# Antibody recognition of a bacterial N-acetyltransferase domain

The target is a bacterial N-acetyltransferase domain-containing protein: MEHAIAHQTDKSRYVLTVDGTEAGACYYVDAGDTREFNHTVIKDAFRGQGLSAPLIKAALDDARGVGKQVIASCSAVAHFIEKNPEYRDLLRPEGI

The starting antibody Fv, numbered sequentially along each chain: VH: EVQLVQSGAEVKKPGESLKISCQAFGYDFLYDPLEWIRQMPGQGLEWIGLIFPHNSRTNYNENFKGQATLSADKSSSTAYLQWSSLKASDTAMYFCARLEISVVKKTLTYYWGQGTMVTVSS VL: DVVMTQTPLSLPVTPGEPASISCTSGQSLLSSRGKNYLHWYLQKPGQSPKLLIYKASNRQSGVPDRFSGSGSGTDFTLKISRVEAEDVGVYFCSQDLSWPPTFGQGTKLEIK

Co-folded model of the target and the binder:
């Protein structure tokens, strides 16, 4: 299976596709230099395959690359950062 | 138990440099930021800056850029504050503090070292 | 830098009486998520500062319930309902919404 992650700036989300089919998305709201990740979803047909991790990782790596600070208001992104503490330096205090 | 142990008191003359240490115990030193704050006796607190030990990323108070340098030695779990040219006005108690972050619980907790008294006088 | 102003700077109190400390910030500490990033610390004589109240009104674990925090935006208050001898020390407010974090000048609470 081939998965790809694309940033859809016009929809304020990162989208995961598996063999061309949308499998999930990670949504955000921007304010200045801050990106707040507020919702992450993996569609039912794709759950249980560990696909949220590569999606969230790509979203955080992109946020770092473009100089955004992060608020992890959705639980999936918060748990990812807790398990992957190398991303803690992206956090804004208000998201904590 | 989390503990931050700082190096001993220093007496310095104006123009001299300073290097003080803060050794961390009881937690994973790499990923929680470690901060430096100073206090003159009977006066307020000034935030100097922080360092993330795993990647050496630092944020400084603008007032201290060019004077203060923060570093970390991962192998000894020790953070350092260096000051390049001391003035009498730099006489203060210097604290290190660990900022424990829980992203899931949405909490920030500070654990403070005992302080290092630095006296700068002619 | 966000200026934090405390009043009073000196607070002599008779044991058993209430005490109140005001902290005013130069800009709002209310985040877009509705949280106030204002914290209160107590530094007892000869000790490092210790967190009492975080995010304006939340008591840190182990802090007696005679301590309470209130306020929002730019104006905040720490109250001690019945001062005890062990409450002696310097109280600081701080903010960490805007970098760098900044502190009030401190309020010295003494037994008179």
């Amino acid at each position: 299976m081939e998965h790809a992650i694309a940033h859809q700036t016009d929809k304020s989300r990162y989208v995961l596709t598996v063999d061309g089919t949308e499998a999930g998305a990670c949504y955000y709201v921007d304010a200045g230099d801050t990106r707040e990740f507020n919702h992450t979803v993996i569609k039912d047909a794709f759950r249980g395959q560990g696909l949220s991790a590569p999606l969230i990782k790509a979203a955080l790596d992109d946020a770092r690359g473009v100089g955004k600070q992060v608020i992890a208001s959705c639980s999936a992104v918060a748990h990812f950062i807790e398990k992957n503490p190398e991303y803690r330096d992206l956090l804004r205090p208000e998201g904590i | 138990e989390v503990q931050l142990v700082q190096s001993g008191a220093e007496v310095k003359k104006p123009g001299e440099s300073l290097k003080i240490s803060c050794q961390a115990f009881g937690y994973d030193f790499l990923y929680d930021p470690l901060e430096w704050i100073r206090q003159m006796p009977g006066q307020g607190l000034e935030w100097i800056g922080l360092i993330f030990p795993h990647n050496s990323r630092t944020n400084y108070n603008e007032n201290f850029k060019g004077q203060a340098t923060l570093s970390a030695d991962k192998s000894s779990s020790t953070a350092y504050l260096q000051w390049s040219s001391l003035k009498a006005s730099d006489t203060a108690m210097y604290f290190c503090a660990r900022l424990e972050i829980s992203v899931v619980k949405k909490t920030l907790t500070y654990y403070w070292g005992q302080g290092t008294m630095v006296t700068v006088s002619s | 830098d966000v200026v934090m102003t405390q009043t009073p700077l000196s607070l002599p109190v008779t044991p058993g009486e209430p005490a109140s400390i005001s902290c005013t910030s130069g800009q709002s500490l209310l985040s877009s998520r509705g949280k106030n990033y204002l914290h209160w610390y107590l530094q007892k004589p000869g000790q490092s500062p210790k967190l009492l109240i975080y995010k304006a009104s939340n008591r840190q674990s182990g802090v007696p319930d005679r301590f309470s925090g209130s306020g929002s935006g730019t104006d905040f208050t720490l109250k001690i309902s019945r001062v005890e001898a062990e409450d002696v020390g310097v109280y600081f407010c701080s903010q960490d919404l805007s970098w760098p974090p900044t502190f009030g000048q401190g309020t010295k609470l003494e037994i008179k």

Nothing here is measured in a laboratory; structures and outcomes alike are computed predictions.

## The heavy-chain loops and the edge of CDR-L3

The first mutant is VH Y31K/F52M. In the starting template, VH Tyr31 of CDR-H1 rests against target Pro85 and Glu86, and VH Phe52 of CDR-H2 against target Asp89. The mutant ranks far worse, and its placement on the target is uncertain. Trading two rings for flexible chains may remove needed packing, although neither edit can be blamed alone.

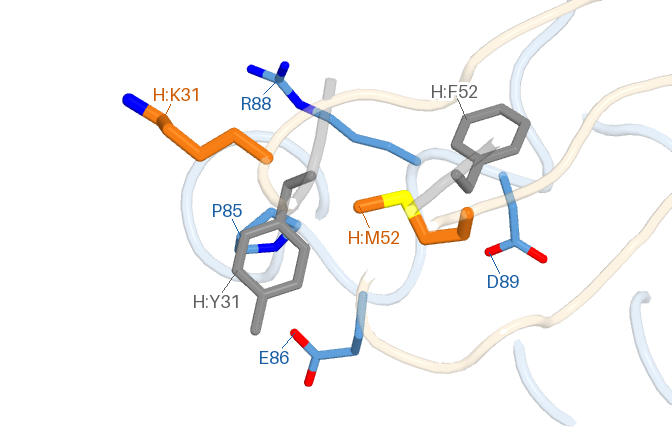
VH Y31K/F52M near target Pro85, Glu86, Arg88 and Asp89, with old side chains gray, new ones orange and target residues blue. The close-ups each come from a single predicted structure, whose polar contacts are dashed; some don't hold up in repeat predictions, and the text doesn't count them.

VH Y31E replaces only the ring on target Pro85 and Glu86, this time with an acid. It underperforms in silico and yields no reliable model of the complex. In this template, lost packing or repulsion from target Glu86 could be responsible.

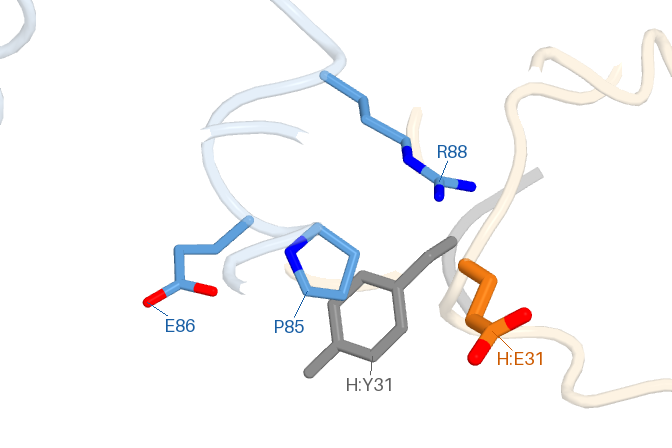
VH Y31E beside target Pro85, Glu86 and Arg88.

VH Y31R puts a positive charge in place of the same tyrosine. This mutant also ranks worse, with no dependable binding geometry. Since both charges fare poorly here, the missing ring is a simpler explanation than electrostatics.

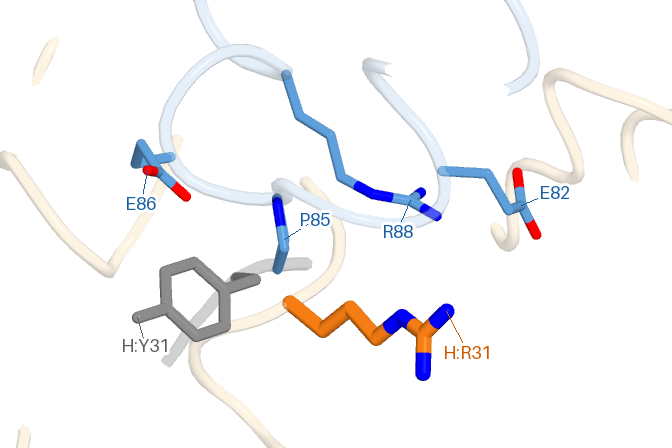
VH Y31R with target Glu82, Pro85, Glu86 and Arg88.

In CDR-L3, VL L97V shortens a leucine that leans on target Glu94. The ranking is essentially unchanged, and the template is kept. The valine only grazes target Arg92 and Glu94, suggesting that the leucine's packing contributes little.

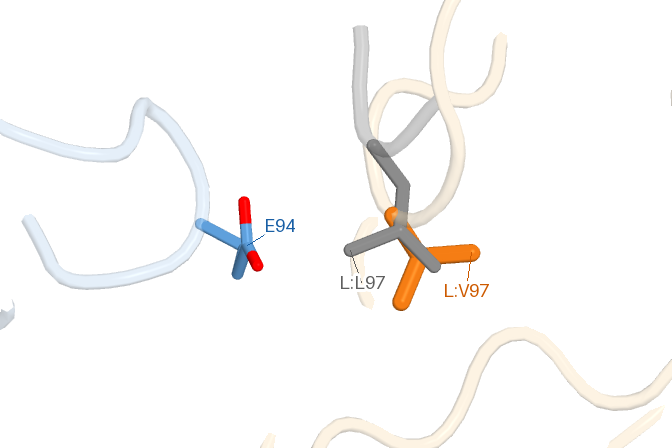
VL L97V next to target Glu94.

VH S102T adds a methyl group to a CDR-H3 serine that brushes target Glu82 and Ile96. Binding is predicted to be weaker, and the complex cannot be modelled with confidence. Branching next to the backbone might disturb the loop, but the serine's faint contacts do not explain the loss.

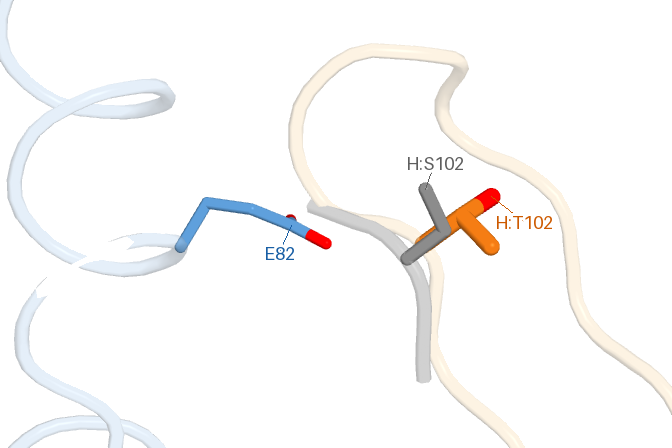
VH S102T near target Glu82.

VH Y31F removes the hydroxyl from the tyrosine lying on target Pro85 and Glu86. The mutant ranks level with the template and is not adopted. Phenylalanine keeps both contacts, while VL Arg33 gains packing against target Ile71. The ring, more than the hydroxyl, appears to be what this template uses.

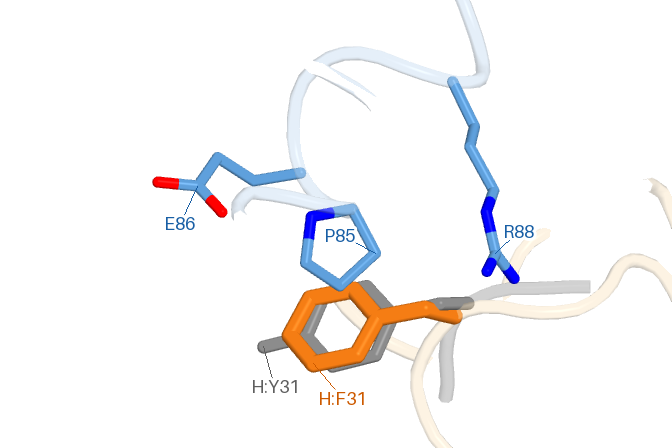
VH Y31F with target Pro85, Glu86 and Arg88.

VH F52D exchanges the ring against target Asp89 for a short acid. It underperforms by a wide margin in silico, leaving no trustworthy arrangement of the partners. The edit probably both removes packing surface and sets two carboxylates close together.

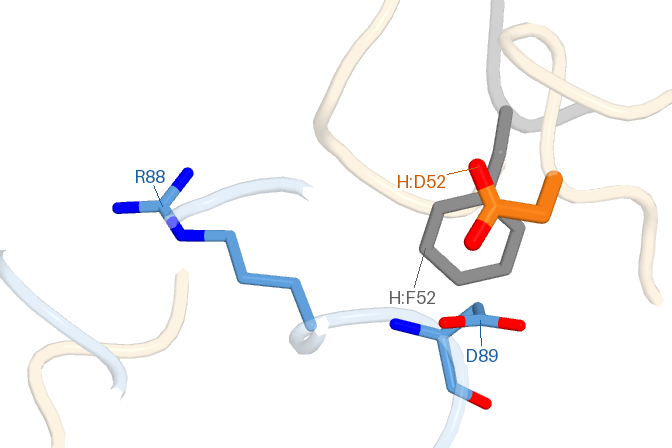
VH F52D near target Arg88 and Asp89.

The next mutant combines VH V103F with VL S31K. VH Val103 sits against the helical target residues Ala78 and Ile81 and hydrogen-bonds through its backbone to target Glu82; VL Ser31 only skims target Glu94. The pair ranks worse, with an uncertain binding position. Phenylalanine may be too bulky for the valine's site, but the lysine's effect cannot be separated out.

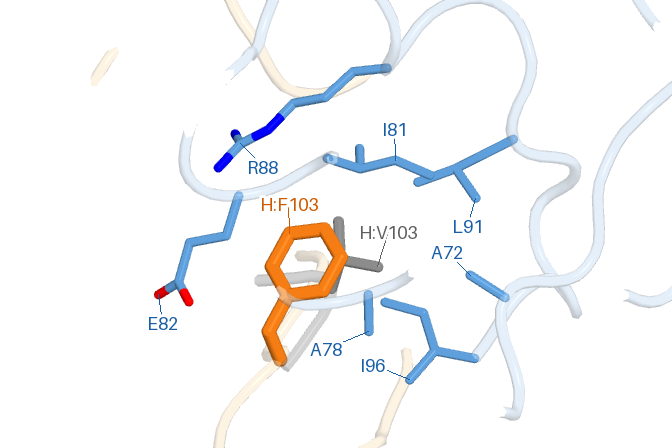
VH V103F among target Ala72, Ala78, Ile81, Glu82, Arg88, Leu91 and Ile96.

## CDR-H3, CDR-L3 and the target's C-terminal segment

VH S102K/K106R alters two CDR-H3 positions. VH Ser102 lies at the fringe of target Glu82 and Ile96, while VH Lys106 hydrogen-bonds to the backbone of target Ala72 and packs against target Ile96. The mutant is predicted to bind more tightly and becomes the template.

VH Arg106 keeps the lysine's contacts and adds hydrogen bonds to the backbone of target Ser73 and Gly95, plausibly because a guanidinium group can serve several carbonyls at once. VH Val104 also gains a backbone hydrogen bond to target Glu82, which VH Lys102 merely brushes. The contacts point toward the arginine, but neither edit is tested alone.

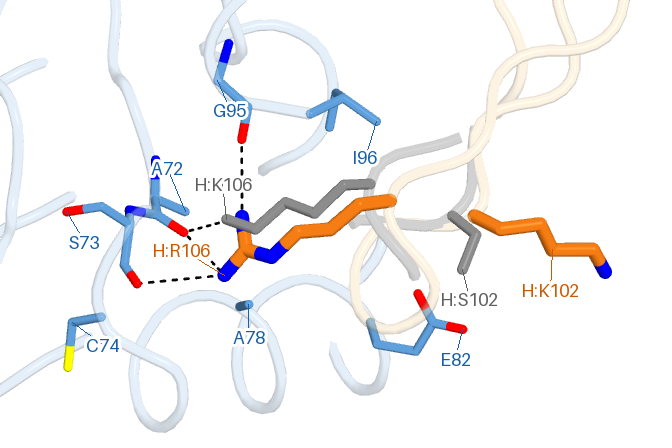
VH S102K/K106R with target Ala72, Ser73, Cys74, Ala78, Glu82, Gly95 and Ile96.

VH T107R changes the adjacent threonine, which has only glancing contact with target Ile96. It outperforms the template in silico and is carried forward. The arginine's contact is just as faint, so direct interactions do not explain the gain. Longer-range attraction to this acidic surface is one possibility.

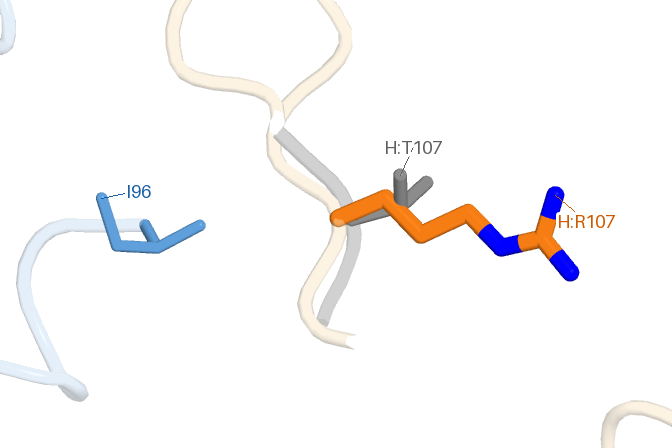
VH T107R near target Ile96.

VL D96R reverses the charge of a CDR-L3 aspartate that scarcely reaches target Pro93. The mutant ranks better and takes over as the template. VL Arg96 packs against target Glu94, forms a salt bridge with it, and makes a main-chain hydrogen bond with target Gly95. Replacing likely repulsion with attraction is a reasonable explanation.

Nearby contacts rearrange. VL Tyr37 transfers its packing and a hydrogen bond from target Glu94 to Gly95, VH Leu99 meets target Pro93, and VH Arg106 loses its bond to target Gly95.

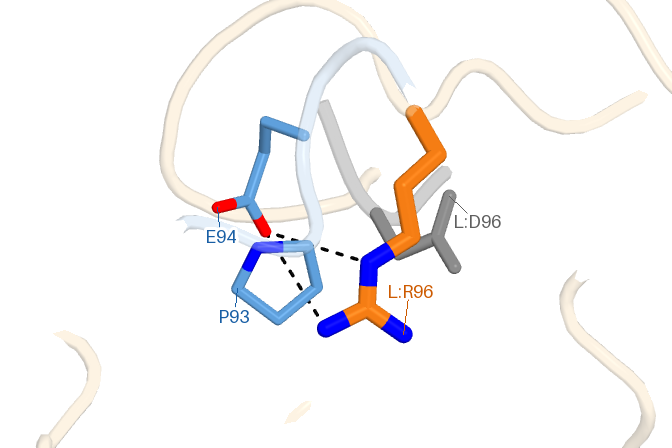
VL D96R beside target Pro93 and Glu94.

VH V104S places a small polar group where valine covers target Ala78, His79 and Glu82 and bonds to that glutamate through its backbone. Predicted binding is much weaker. The serine hydrogen-bonds to target Glu82, but the packing disappears, as does the backbone bond from VH Val103 to the same glutamate. A polar contact seems a poor substitute for nonpolar cover on this helix.

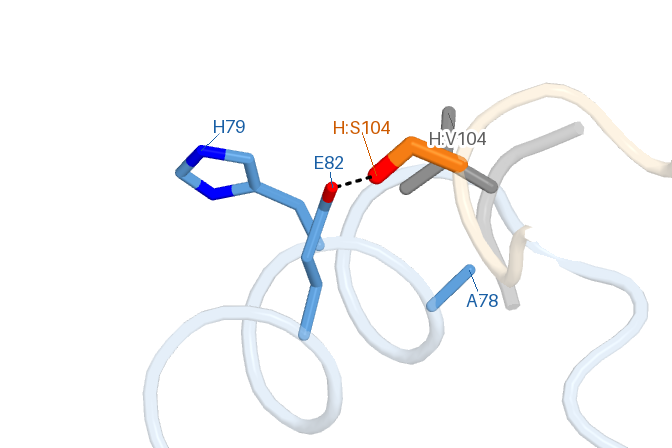
VH V104S against target Ala78, His79 and Glu82.

VH V104L/R106K is next joined with VL L97F. VH Val104 holds the helix contacts just described, VH Arg106 bonds to the backbone of target Ala72 and Ser73 and lies on target Ile96, and VL Leu97 now only skirts target Glu94 and Gly95. The mutant ranks far below the template.

VH Leu104 retains the packing but not the backbone bond, VH Lys106 keeps only its contact with target Ile96, and VL Phe97 hardly reaches target Glu94. VL Tyr37 and VL Arg96 also lose their bonds to target Gly95. The depleted hydrogen-bond network probably matters, though no single edit can be held responsible.

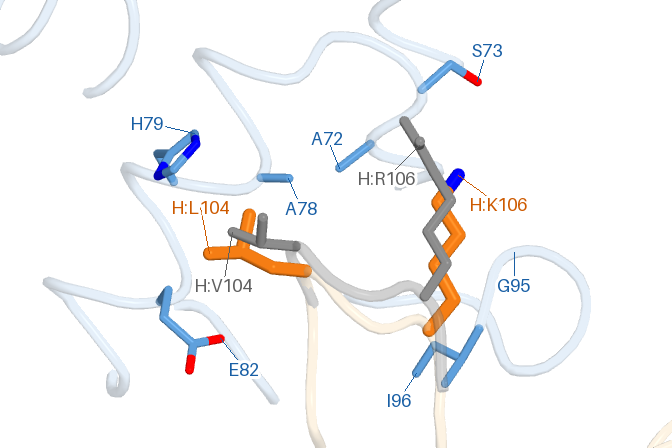
VH V104L/R106K with target Ala72, Ser73, Ala78, His79, Glu82, Gly95 and Ile96.

## The light-chain loops and their heavy-chain partners

Another mutant pairs VH L108H with VL Y37W/S98N. VH Leu108 packs against target Pro93 and Ile96. VL Tyr37, in CDR-L1, lies on target Gly95 and Ile96 and bonds to the glycine's backbone, while VL Ser98 grazes target Glu94. In silico, the combination underperforms severely.

The histidine barely reaches target Ile96, the tryptophan only brushes target Glu94, and the asparagine makes no lasting contact. VH Leu99, Ile101 and Arg106 lose packing too, although VL Trp99 gains some on target Pro93. Together the edits appear to loosen the hold on the target's C-terminal segment.

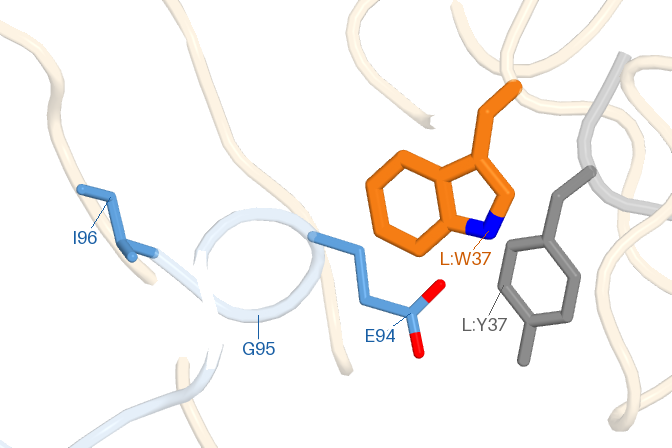
VL Y37W near target Glu94, Gly95 and Ile96.

VH F52S with VL R96T shrinks two side chains. VH Phe52 now rests on target Arg88 and Asp89, and VL Arg96 has its salt bridge to target Glu94 and main-chain bond to target Gly95. The mutant is predicted to bind far more weakly.

The antibody shifts on the target, leaving the serine in marginal contact with target Asp89 and the threonine with no stable partner. VH Arg57 and VL Trp99 also lose packing. Either edit could contribute, though every mutant that replaces VH Phe52 has ranked far worse.

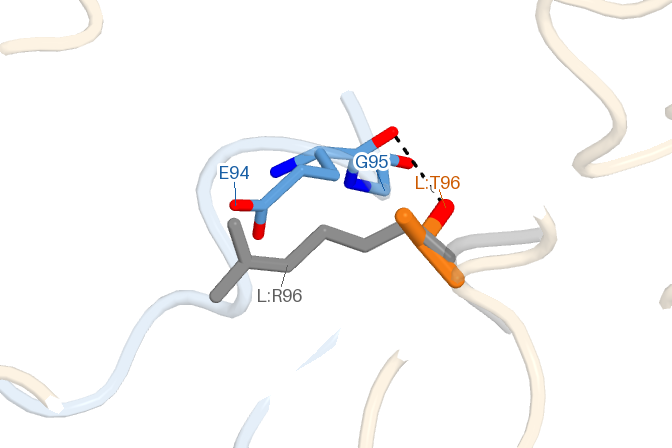
VL R96T near target Glu94 and Gly95, with the old binder laid onto the new pose.

VH Y31E returns, accompanied by VL S98G/P100S. VH Tyr31 still lies on target Pro85 and Glu86, VL Ser98 skims target Glu94, and VL Pro100 has no steady contact with the target. This mutant ranks better, and all three edits enter the template.

VH Glu31 keeps the packing on target Pro85 and adds a backbone hydrogen bond to target Arg88. VL Gly98 just brushes target Pro93, and VL Ser100 stays out of contact. Elsewhere, VH Arg106 and VL Tyr37 regain bonds to the backbone of target Gly95 and Glu94, respectively, and VL Ser31 packs on that glutamate, while VH Phe52, Leu99 and Val103 each shed a contact.

A more flexible CDR-L3 may permit this resettling. VH Y31E ranks worse on its own in the starting design, so it may either benefit from the new context or be offset by its companions.

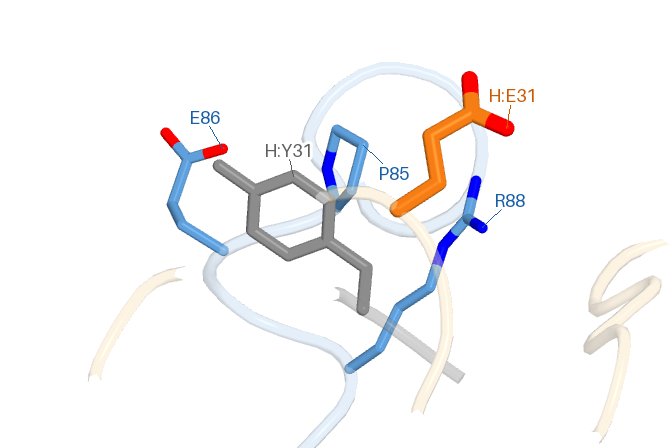
VH Y31E with target Pro85, Glu86 and Arg88.

VL Y37K replaces a tyrosine that now packs on target Glu94 and bonds to the backbone of target Glu94 and Ile96. Predicted binding is about the same, so the template stands. Lysine reproduces all these contacts, while VL Ser32 gains a backbone bond to target Glu94 and VL Arg33 reaches target Ser73 and Gly95. A well-placed hydrogen-bond donor seems more important here than a ring.

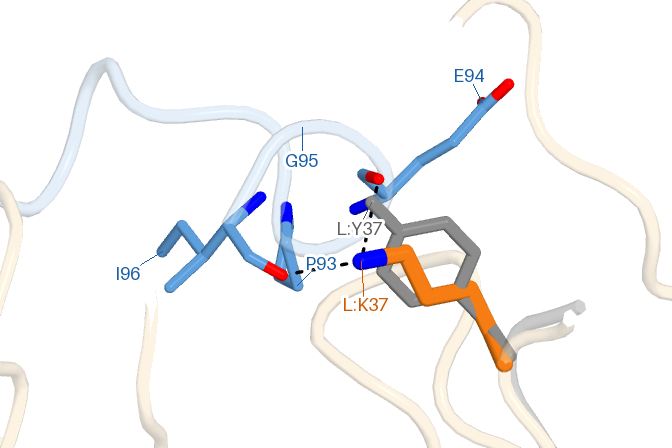
VL Y37K among target Pro93, Glu94, Gly95 and Ile96.

## What the target asks of a binder

The best design carries VH Y31E/S102K/K106R/T107R and VL D96R/S98G/P100S. It ranks far better than the starting antibody, and its interface is modelled with confidence.

Its sequence is: VH: EVQLVQSGAEVKKPGESLKISCQAFGYDFLEDPLEWIRQMPGQGLEWIGLIFPHNSRTNYNENFKGQATLSADKSSSTAYLQWSSLKASDTAMYFCARLEIKVVKRRLTYYWGQGTMVTVSS VL: DVVMTQTPLSLPVTPGEPASISCTSGQSLLSSRGKNYLHWYLQKPGQSPKLLIYKASNRQSGVPDRFSGSGSGTDFTLKISRVEAEDVGVYFCSQRLGWSPTFGQGTKLEIK

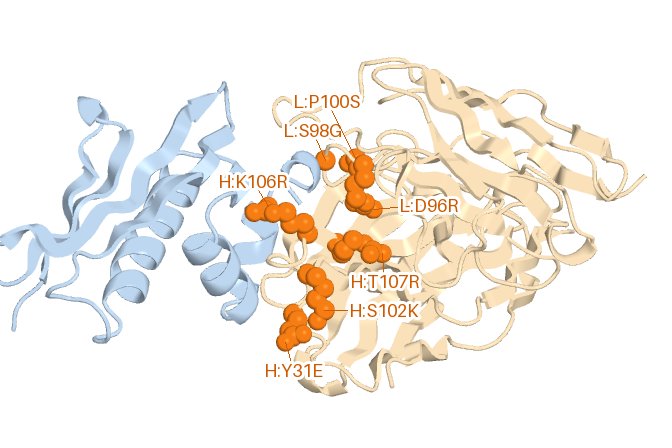
The final complex, with the target pale blue, the binder pale orange and side chains that differ from the start shown as orange spheres.

Against target Ala78, His79, Ile81 and Glu82, the predictions favor compact nonpolar side chains, with valine at VH 103 and 104 adding backbone bonds to the glutamate. At target Arg88 and Asp89, they favor keeping the ring of VH Phe52, flanked by salt bridges from VH Asp32 and VH Arg57. VH 31 depends on context: an aromatic ring suits the starting design, whereas the best one accommodates glutamate.

Around the target's C-terminal segment, the predictions favor hydrogen-bond donors supported by nonpolar packing. VH Arg106 links the backbone of target Ala72, Ser73 and Gly95, tyrosine or lysine serves at VL 37, and VH Leu108 and VL Trp99 cover target Ile96 and Pro93. Arginine is also favored at VH 107 and VL 96, although the latter ends up packing on target Pro93 without its earlier salt bridge.

The edits to avoid, by these predictions, are an acid at VH 52, serine at VH 104, threonine at VH 102, and combinations that strip hydrogen bonds and packing from the target's last few residues.